# Editing a nanobody against a protein adenylyltransferase

The surface this nanobody covers on its target, a protein adenylyltransferase, joins a proline-rich loop, a hydrophobic helix face, a strand and a short helical stretch. Structures and binding effects here are computed, not measured, and may be mistaken.

Target sequence: MMKFNEIKQMLAEHKQELKDKFRVKEIGVFGSYIRGKETEKSDVDMLVEFYGPPGWEFIDLEDYLSNLIGVKVDLVMKTALKPRIGKHILREVQYI

Starting nanobody: EVQLVESGGGLVQAGGSLRLSCVASGIIDDLGAVAWYRQPPGNERDWVATIAYDEPNYADSVKGRFTVSRDNAKNTLYLQMNSLEPEDTATYYCWDYANKIWGQGTLVTVSS

Predicted starting complex, target first:
């Protein structure tokens, strides 16, 4: 089972591709993987911000990250966060 | 529970216009970032336009012909489609980034 530090390293190694191909401005991890409470069935929760409104990038990026990590990625767009729920995510997220 | 329902599709001659609507129900807050996709017959779903707050973005194939907009008071997303071409024939879906849900789709057929 992949741990947060391994996920962080893989994202860092691909950071330029994420920027160039998917227009990712910033990406981070939150949820069970940050707290060390993940199971083998846990999704990896990721928070993303793009350089402007995404087109094809959001859905394709979620699939790309899932294939890269080998675990289902649940991608959340930072600019779509609702204020009441979003505060919790923003406090725990660790950006790459 | 959030639901998206598209309407406004139909049969139109090439060069014509249609306006699609997508009504969101079960929303507590305003729509934040929403998009239109389309699926031509026998093909994959393809991105058409996104609007995030007041900033739109368009696929190259529709730029200048389509306009995305929204009415937050009605929780409704619009797609104004002008100068329609047979290649625009597809089922059109709306997408909500916050809830990660699709609508059921509305069929647009453009005849030559």
């Amino acid at each position: 089972m992949m741990k947060f530090n391994e996920i962080k390293q893989m994202l860092a190694e691909h950071k330029q591709e994420l920027k160039d191909k998917f227009r990712v401005k910033e990406i981070g991890v939150f949820g069970s993987y940050i707290r060390g409470k993940e199971t083998e069935k846990s999704d990896v929760d990721m928070l993303v911000e793009f350089y402007g409104p995404p087109g094809w990038e959001f859905i394709d990026l979620e699939d790309y990250l899932s294939n890269l990590i080998g675990v289902k990625v649940d991608l959340v767009m930072k600019t779509a966060l609702k204020p009441r729920i979003g505060k919790h995510i923003l406090r725990e997220v660790q950006y790459i | 529970e959030v639901q998206l329902v598209e309407s406004g599709g139909g049969l139109v001659q090439a060069g014509g216009s249609l306006r699609l609507s997508c009504v969101a129900s079960g929303i507590i807050d305003d729509l934040g970032a929403v998009a239109w996709y389309r699926q031509p017959p026998g093909n994959e779903r393809d991105w058409v336009a996104t609007i995030a707050y007041d900033e739109p973005n368009y696929a190259d194939s529709v730029k200048g012909r389509f306009t995305v907009s929204r009415d937050n008071a009605k929780n409704t997303l619009y797609l104004q489609m002008n100068s329609l071409e047979p290649e625009d024939t597809a089922t059109y879906y709306c997408w909500d980034y916050a809830n990660k849900i699709w609508g059921q789709g509305t069929l647009v057929t453009v005849s030559s």

Numbering is sequential along each chain, not an antibody scheme. Residues are the nanobody's unless marked as the target's. Each round edits the incumbent, the best design so far.

## Round 1: Y97->A and K100->V

In CDR3, Y97 rests against target P54, F58 and M77. K100 lies along target F58, forms salt bridges with target E62 and D74, and hydrogen-bonds to the target L75 backbone. Would these edits strengthen the grip?

Result: No, the predicted grip is far weaker, and no reliable pose emerges. Losing the ring, the charge or both could be responsible.

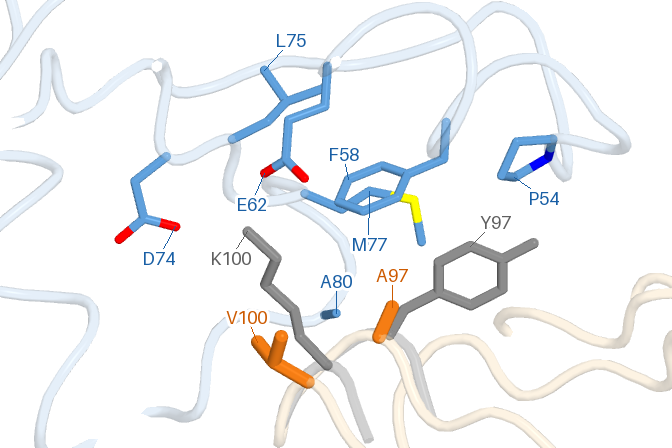
Y97->A and K100->V, overlaid on the earlier pose near target P54, F58, E62 and D74, with old side chains gray, new ones orange and target residues blue. Each close-up shows one of several predicted models, with close polar atoms joined by dashes; only those that persist from model to model count as bonds in the text.

## Round 2: D29->T and Y97->W

D29 in CDR1 forms a salt bridge with target R84, while Y97 meets target P54, F58 and M77. Does this variant improve binding?

Result: No, a large predicted regression, with the pose uncertain. Tryptophan may be too bulky here, though D29->T could contribute.

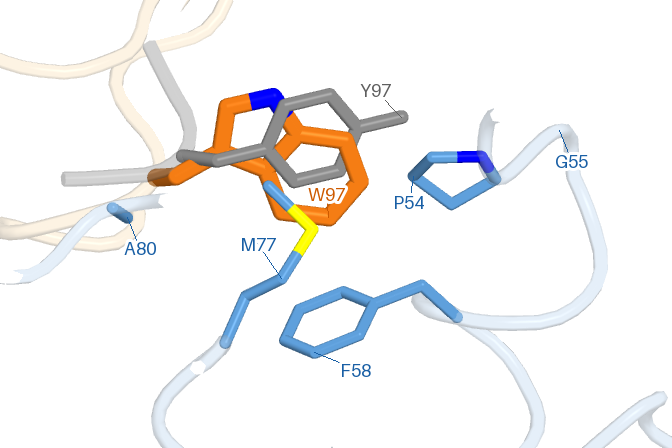
Y97->W near target P54, F58 and M77.

## Round 3: K100->D

This edit reverses the charge that pairs with target E62 and D74. Is it an upgrade or a downgrade?

Result: A steep predicted downgrade, without a trustworthy pose. Aspartate probably repels the acids that lysine attracts.

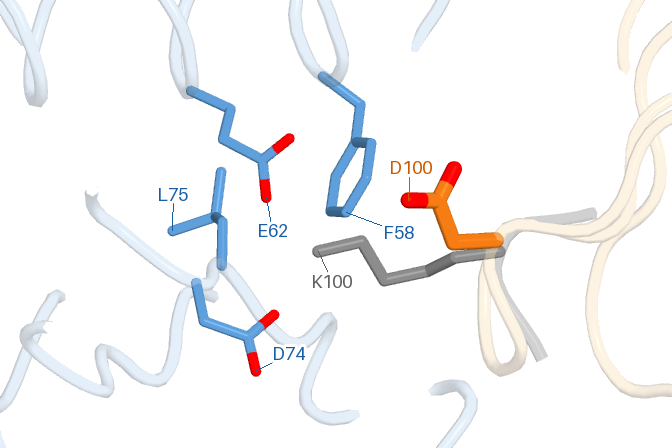
K100->D, overlaid on the earlier pose near target F58, E62, D74 and L75.

## Round 4: I28->W and D29->Y

In CDR1, I28 grazes target R84 and D29 pairs with its charge. Would two aromatics tighten the hold?

Result: No, predicted binding stays roughly level, so the incumbent remains. W28 finds no lasting partner, while Y29 leans on target K82 and I85. The salt bridge appears replaceable.

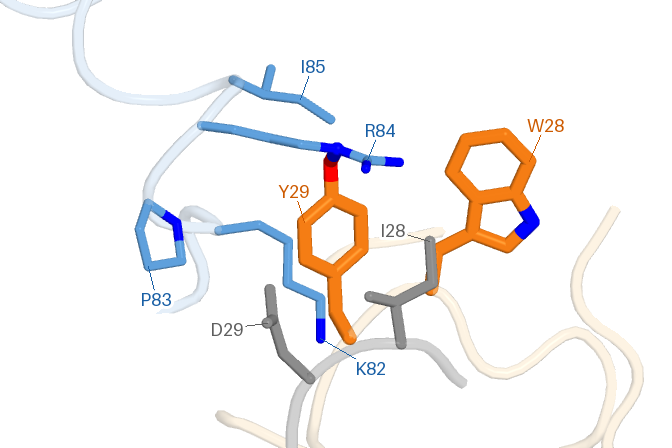
I28->W and D29->Y near target K82, R84 and I85.

## Round 5: A52->G and N57->Q

Both CDR2 residues touch target P53, and N57 also hydrogen-bonds to its backbone. Is this variant an improvement?

Result: No, a predicted regression. Q57 still touches target P53 but lacks the hydrogen bond. G52 and E55 lose contact there, while K100 gains packing against target E62. A looser fit around the proline may explain the decline.

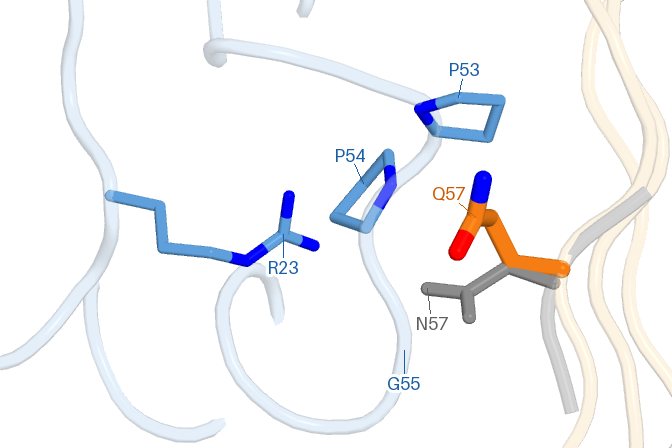
N57->Q near target P53 and P54.

## Round 6: Y97->F

This edit removes the hydroxyl from the ring against target P54, F58 and M77. Upgrade or downgrade?

Result: A predicted upgrade, and F97 joins the incumbent. It keeps the same partners, so the likely advantage is that these nonpolar neighbors suit a ring with no polar tip.

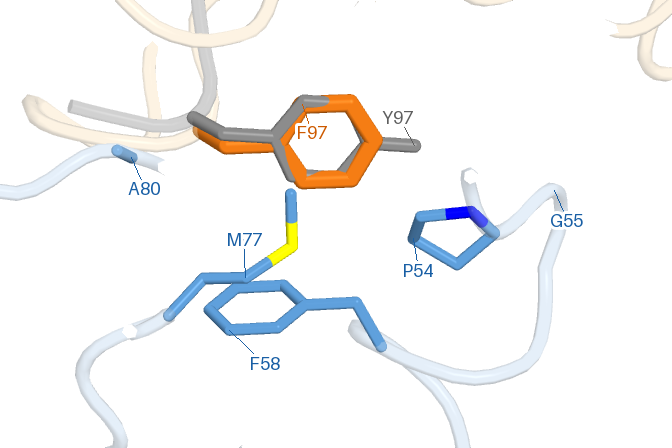
Y97->F near target P54, F58 and M77.

## Round 7: G32->Y and A52->G

G32 in CDR1 only brushes target T79 and A80; A52 touches target P53. Would these edits strengthen binding?

Result: No, modelled binding weakens sharply. Y32 meets both target residues and hydrogen-bonds to the target T79 backbone. However, G52 and E55 lose target P53, and Y53 loses target T79. A52->G is a suspect, as in round 5, but tyrosine may also crowd CDR2.

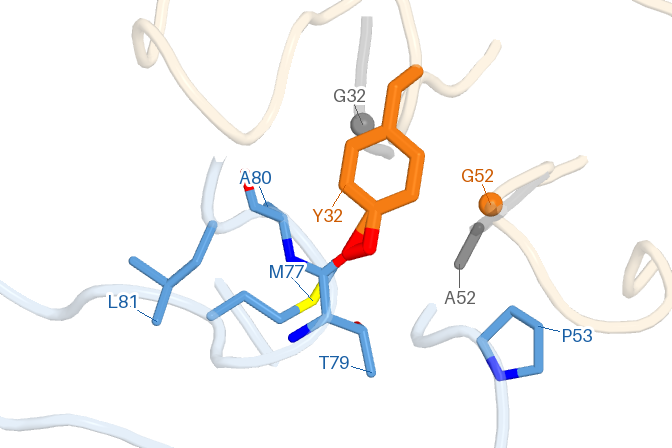
G32->Y and A52->G near target P53, T79 and A80.

## Round 8: G32->L and N99->E

G32 skims target T79 and A80, and N99 in CDR3 just reaches target K82. Does this variant bind better?

Result: Yes, a predicted improvement, and both edits carry forward. L32 settles against target A80 and K82, while E99 has no stable contact. Leucine may fill a gap and glutamate may favor the nearby positive charge, but neither is tested alone.

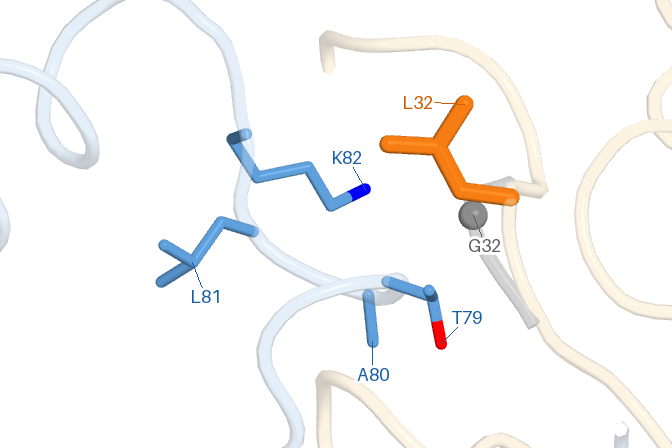
G32->L near target T79, A80 and K82.

## Round 9: T50->V

T50 in CDR2 sits against target P53 and P54 and hydrogen-bonds to the latter's backbone. Is valine an upgrade or a downgrade?

Result: A large predicted downgrade. V50 keeps only target P53. A52 loses that proline and R45 loses target W56, although A98 gains target A80. Valine is about threonine's size, so the missing hydroxyl probably matters.

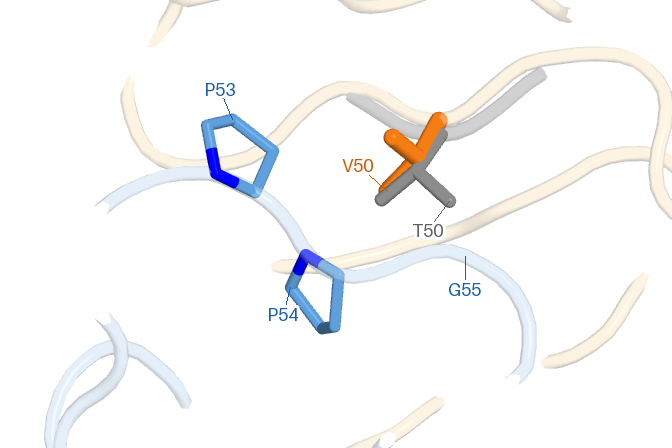
T50->V near target P53, P54 and G55.

## Round 10: D30->G

D30 in CDR1 makes a backbone hydrogen bond with target K82. Would glycine strengthen the grip?

Result: No, computed binding hardly moves, and D30 stays. G30 makes no steady contact, A98 gains target A80, and R45 loses target W56. The hydrogen bond seems to add little.

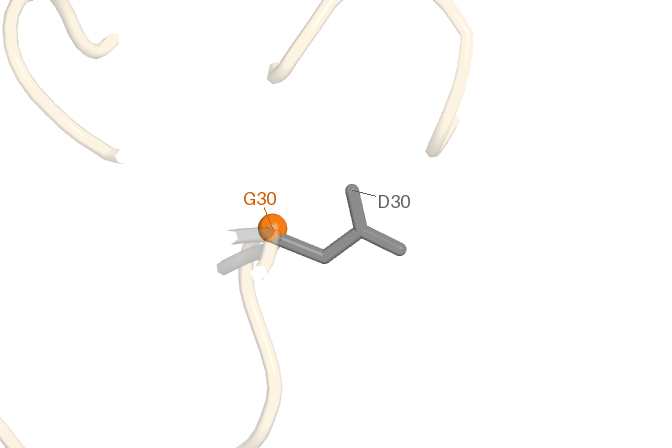
D30->G, with no target residue close enough to draw.

## Round 11: Y53->G and N57->A

In CDR2, Y53 rests on target T79, while N57 touches target P53 and hydrogen-bonds to its backbone. Is this variant an improvement?

Result: Yes, it is predicted to bind better and becomes the incumbent. G53 has no lasting contact, and A57 keeps only the packing against target P53. The contacts do not explain the gain, and neither edit can be credited alone.

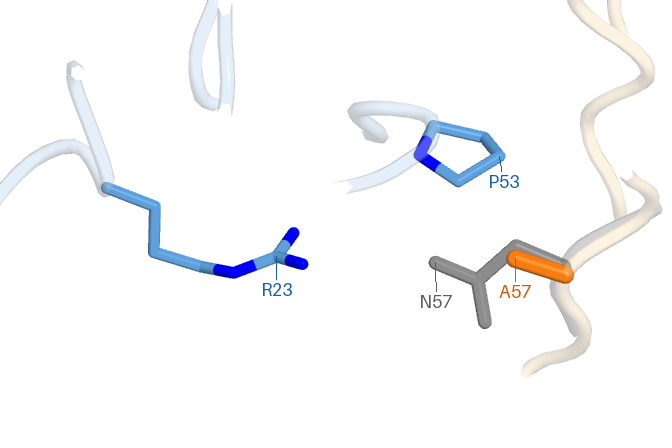
N57->A near target R23 and P53.

## Round 12: T50->F

A ring replaces the threonine that touches target P53 and P54 and bonds to the latter's backbone. Upgrade or downgrade?

Result: A severe predicted downgrade. F50 touches both prolines and target M77, but the hydrogen bond disappears, and A52 and E55 lose target P53. The ring probably pushes its neighbors away.

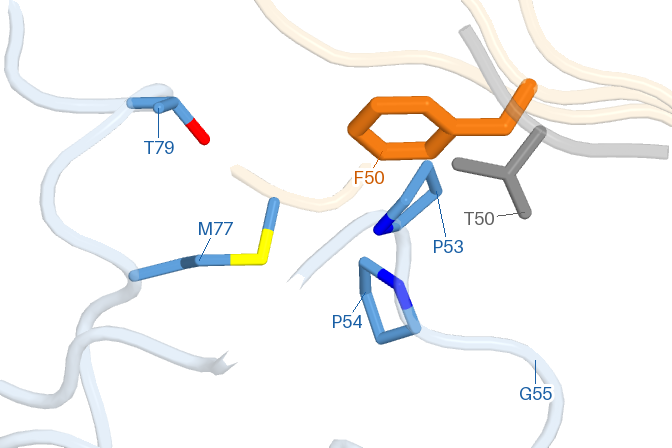
T50->F near target P53, P54 and M77.

## Round 13: I27->E

I27 in CDR1 makes only glancing contact with target K82. Would an acid here strengthen binding?

Result: No, predicted binding is about the same, and I27 stays. E27 forms no steady contact, probably because it lies too far out.

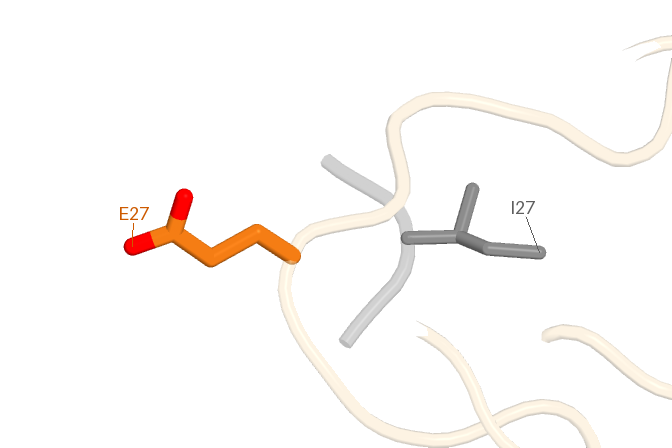
I27->E, with the old binder overlaid on the new pose and no target residue close enough to draw.

## Round 14: D30->G

In the current incumbent, D30 has no steady target partner. Does glycine now improve binding?

Result: No; predicted binding is neither better nor worse, so the edit is dropped. G30 also lacks a partner, which suggests a peripheral position.

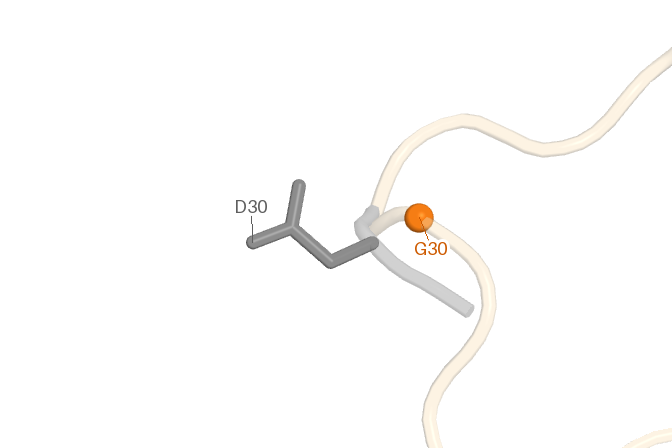
D30->G, with no target residue near enough to show.

## Round 15: T50->R

A long, charged side chain replaces the threonine bonded to target P54 and touching target P53. Is this an upgrade or a downgrade?

Result: A large predicted downgrade. R50 keeps both proline contacts and a hydrogen bond to the same backbone. Y37 gains target I59, but Y37 and R45 lose target W56, and L32 loses target A80. Hydrogen bonding is apparently insufficient without a compact fit.

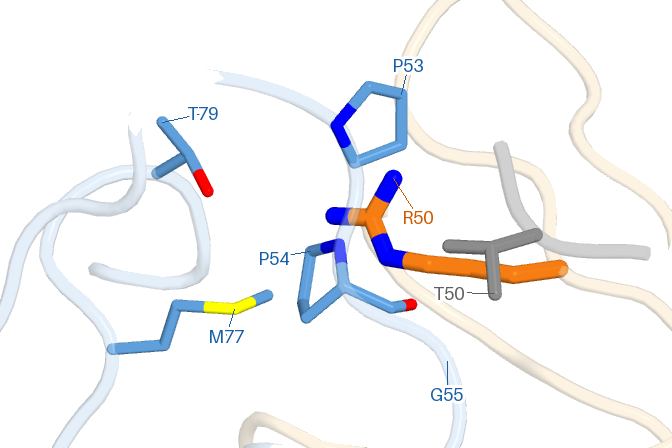
T50->R near target P53, P54 and M77.

## Round 16: T50->I and W95->V

T50 holds target P53 and P54, while W95 in CDR3 covers target F58 and I59. Would these edits strengthen the grip?

Result: No, the predicted grip is far weaker, and the pose shifts. I50 merely grazes target P53, and V95 meets target W56 and F58. Framework Y37 and W47 slip from target G55 to target P54 and P53, respectively. L32 loses target A80, and D29 pairs with target K82. Either the lost hydroxyl or the lost ring could unseat the nanobody.

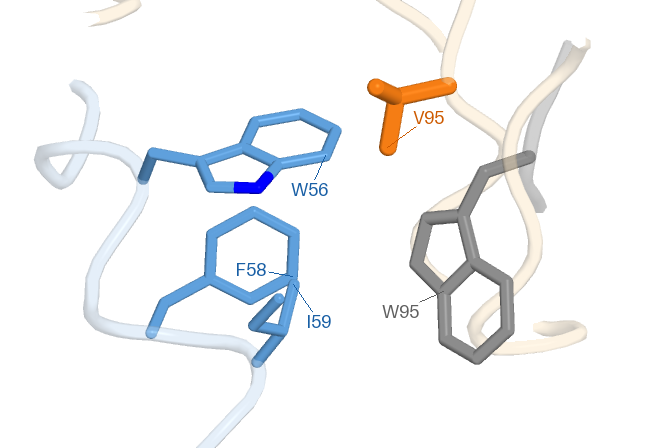
W95->V near target W56, F58 and I59.

## The resulting design

The overall best comes from round 11 and carries G32->L, Y53->G, N57->A, Y97->F and N99->E. It is predicted to bind far better than the start. In its confidently modelled interface, E99 forms a salt bridge with target K82.

Final nanobody: EVQLVESGGGLVQAGGSLRLSCVASGIIDDLLAVAWYRQPPGNERDWVATIAGDEPAYADSVKGRFTVSRDNAKNTLYLQMNSLEPEDTATYYCWDFAEKIWGQGTLVTVSS

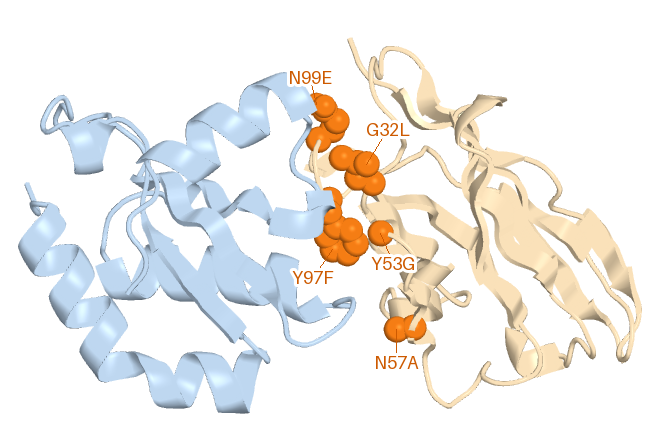
The whole final complex, with the target pale blue, the nanobody pale orange and side chains that differ from the start as orange spheres.

## What this target wants

The predictions favor a small hydrogen-bonding side chain at position 50, where threonine fits target P53 and P54. They favor phenylalanine at 97 against target P54, F58 and M77, and a positive K100 facing target E62 and D74. Y37, W47, W95 and W102 supply aromatic cover for the target surface from G55 to I59.

L32 with E99, and G53 with A57, are favored as pairs, while the edits tried at positions 27, 28 and 30 appear to matter little. The predictions argue against a bulky or purely nonpolar residue at 50 and an acid at 100. Less certainly, since they come with other edits, they disfavor glycine at 52, tyrosine at 32, valine at 95, and alanine or tryptophan at 97.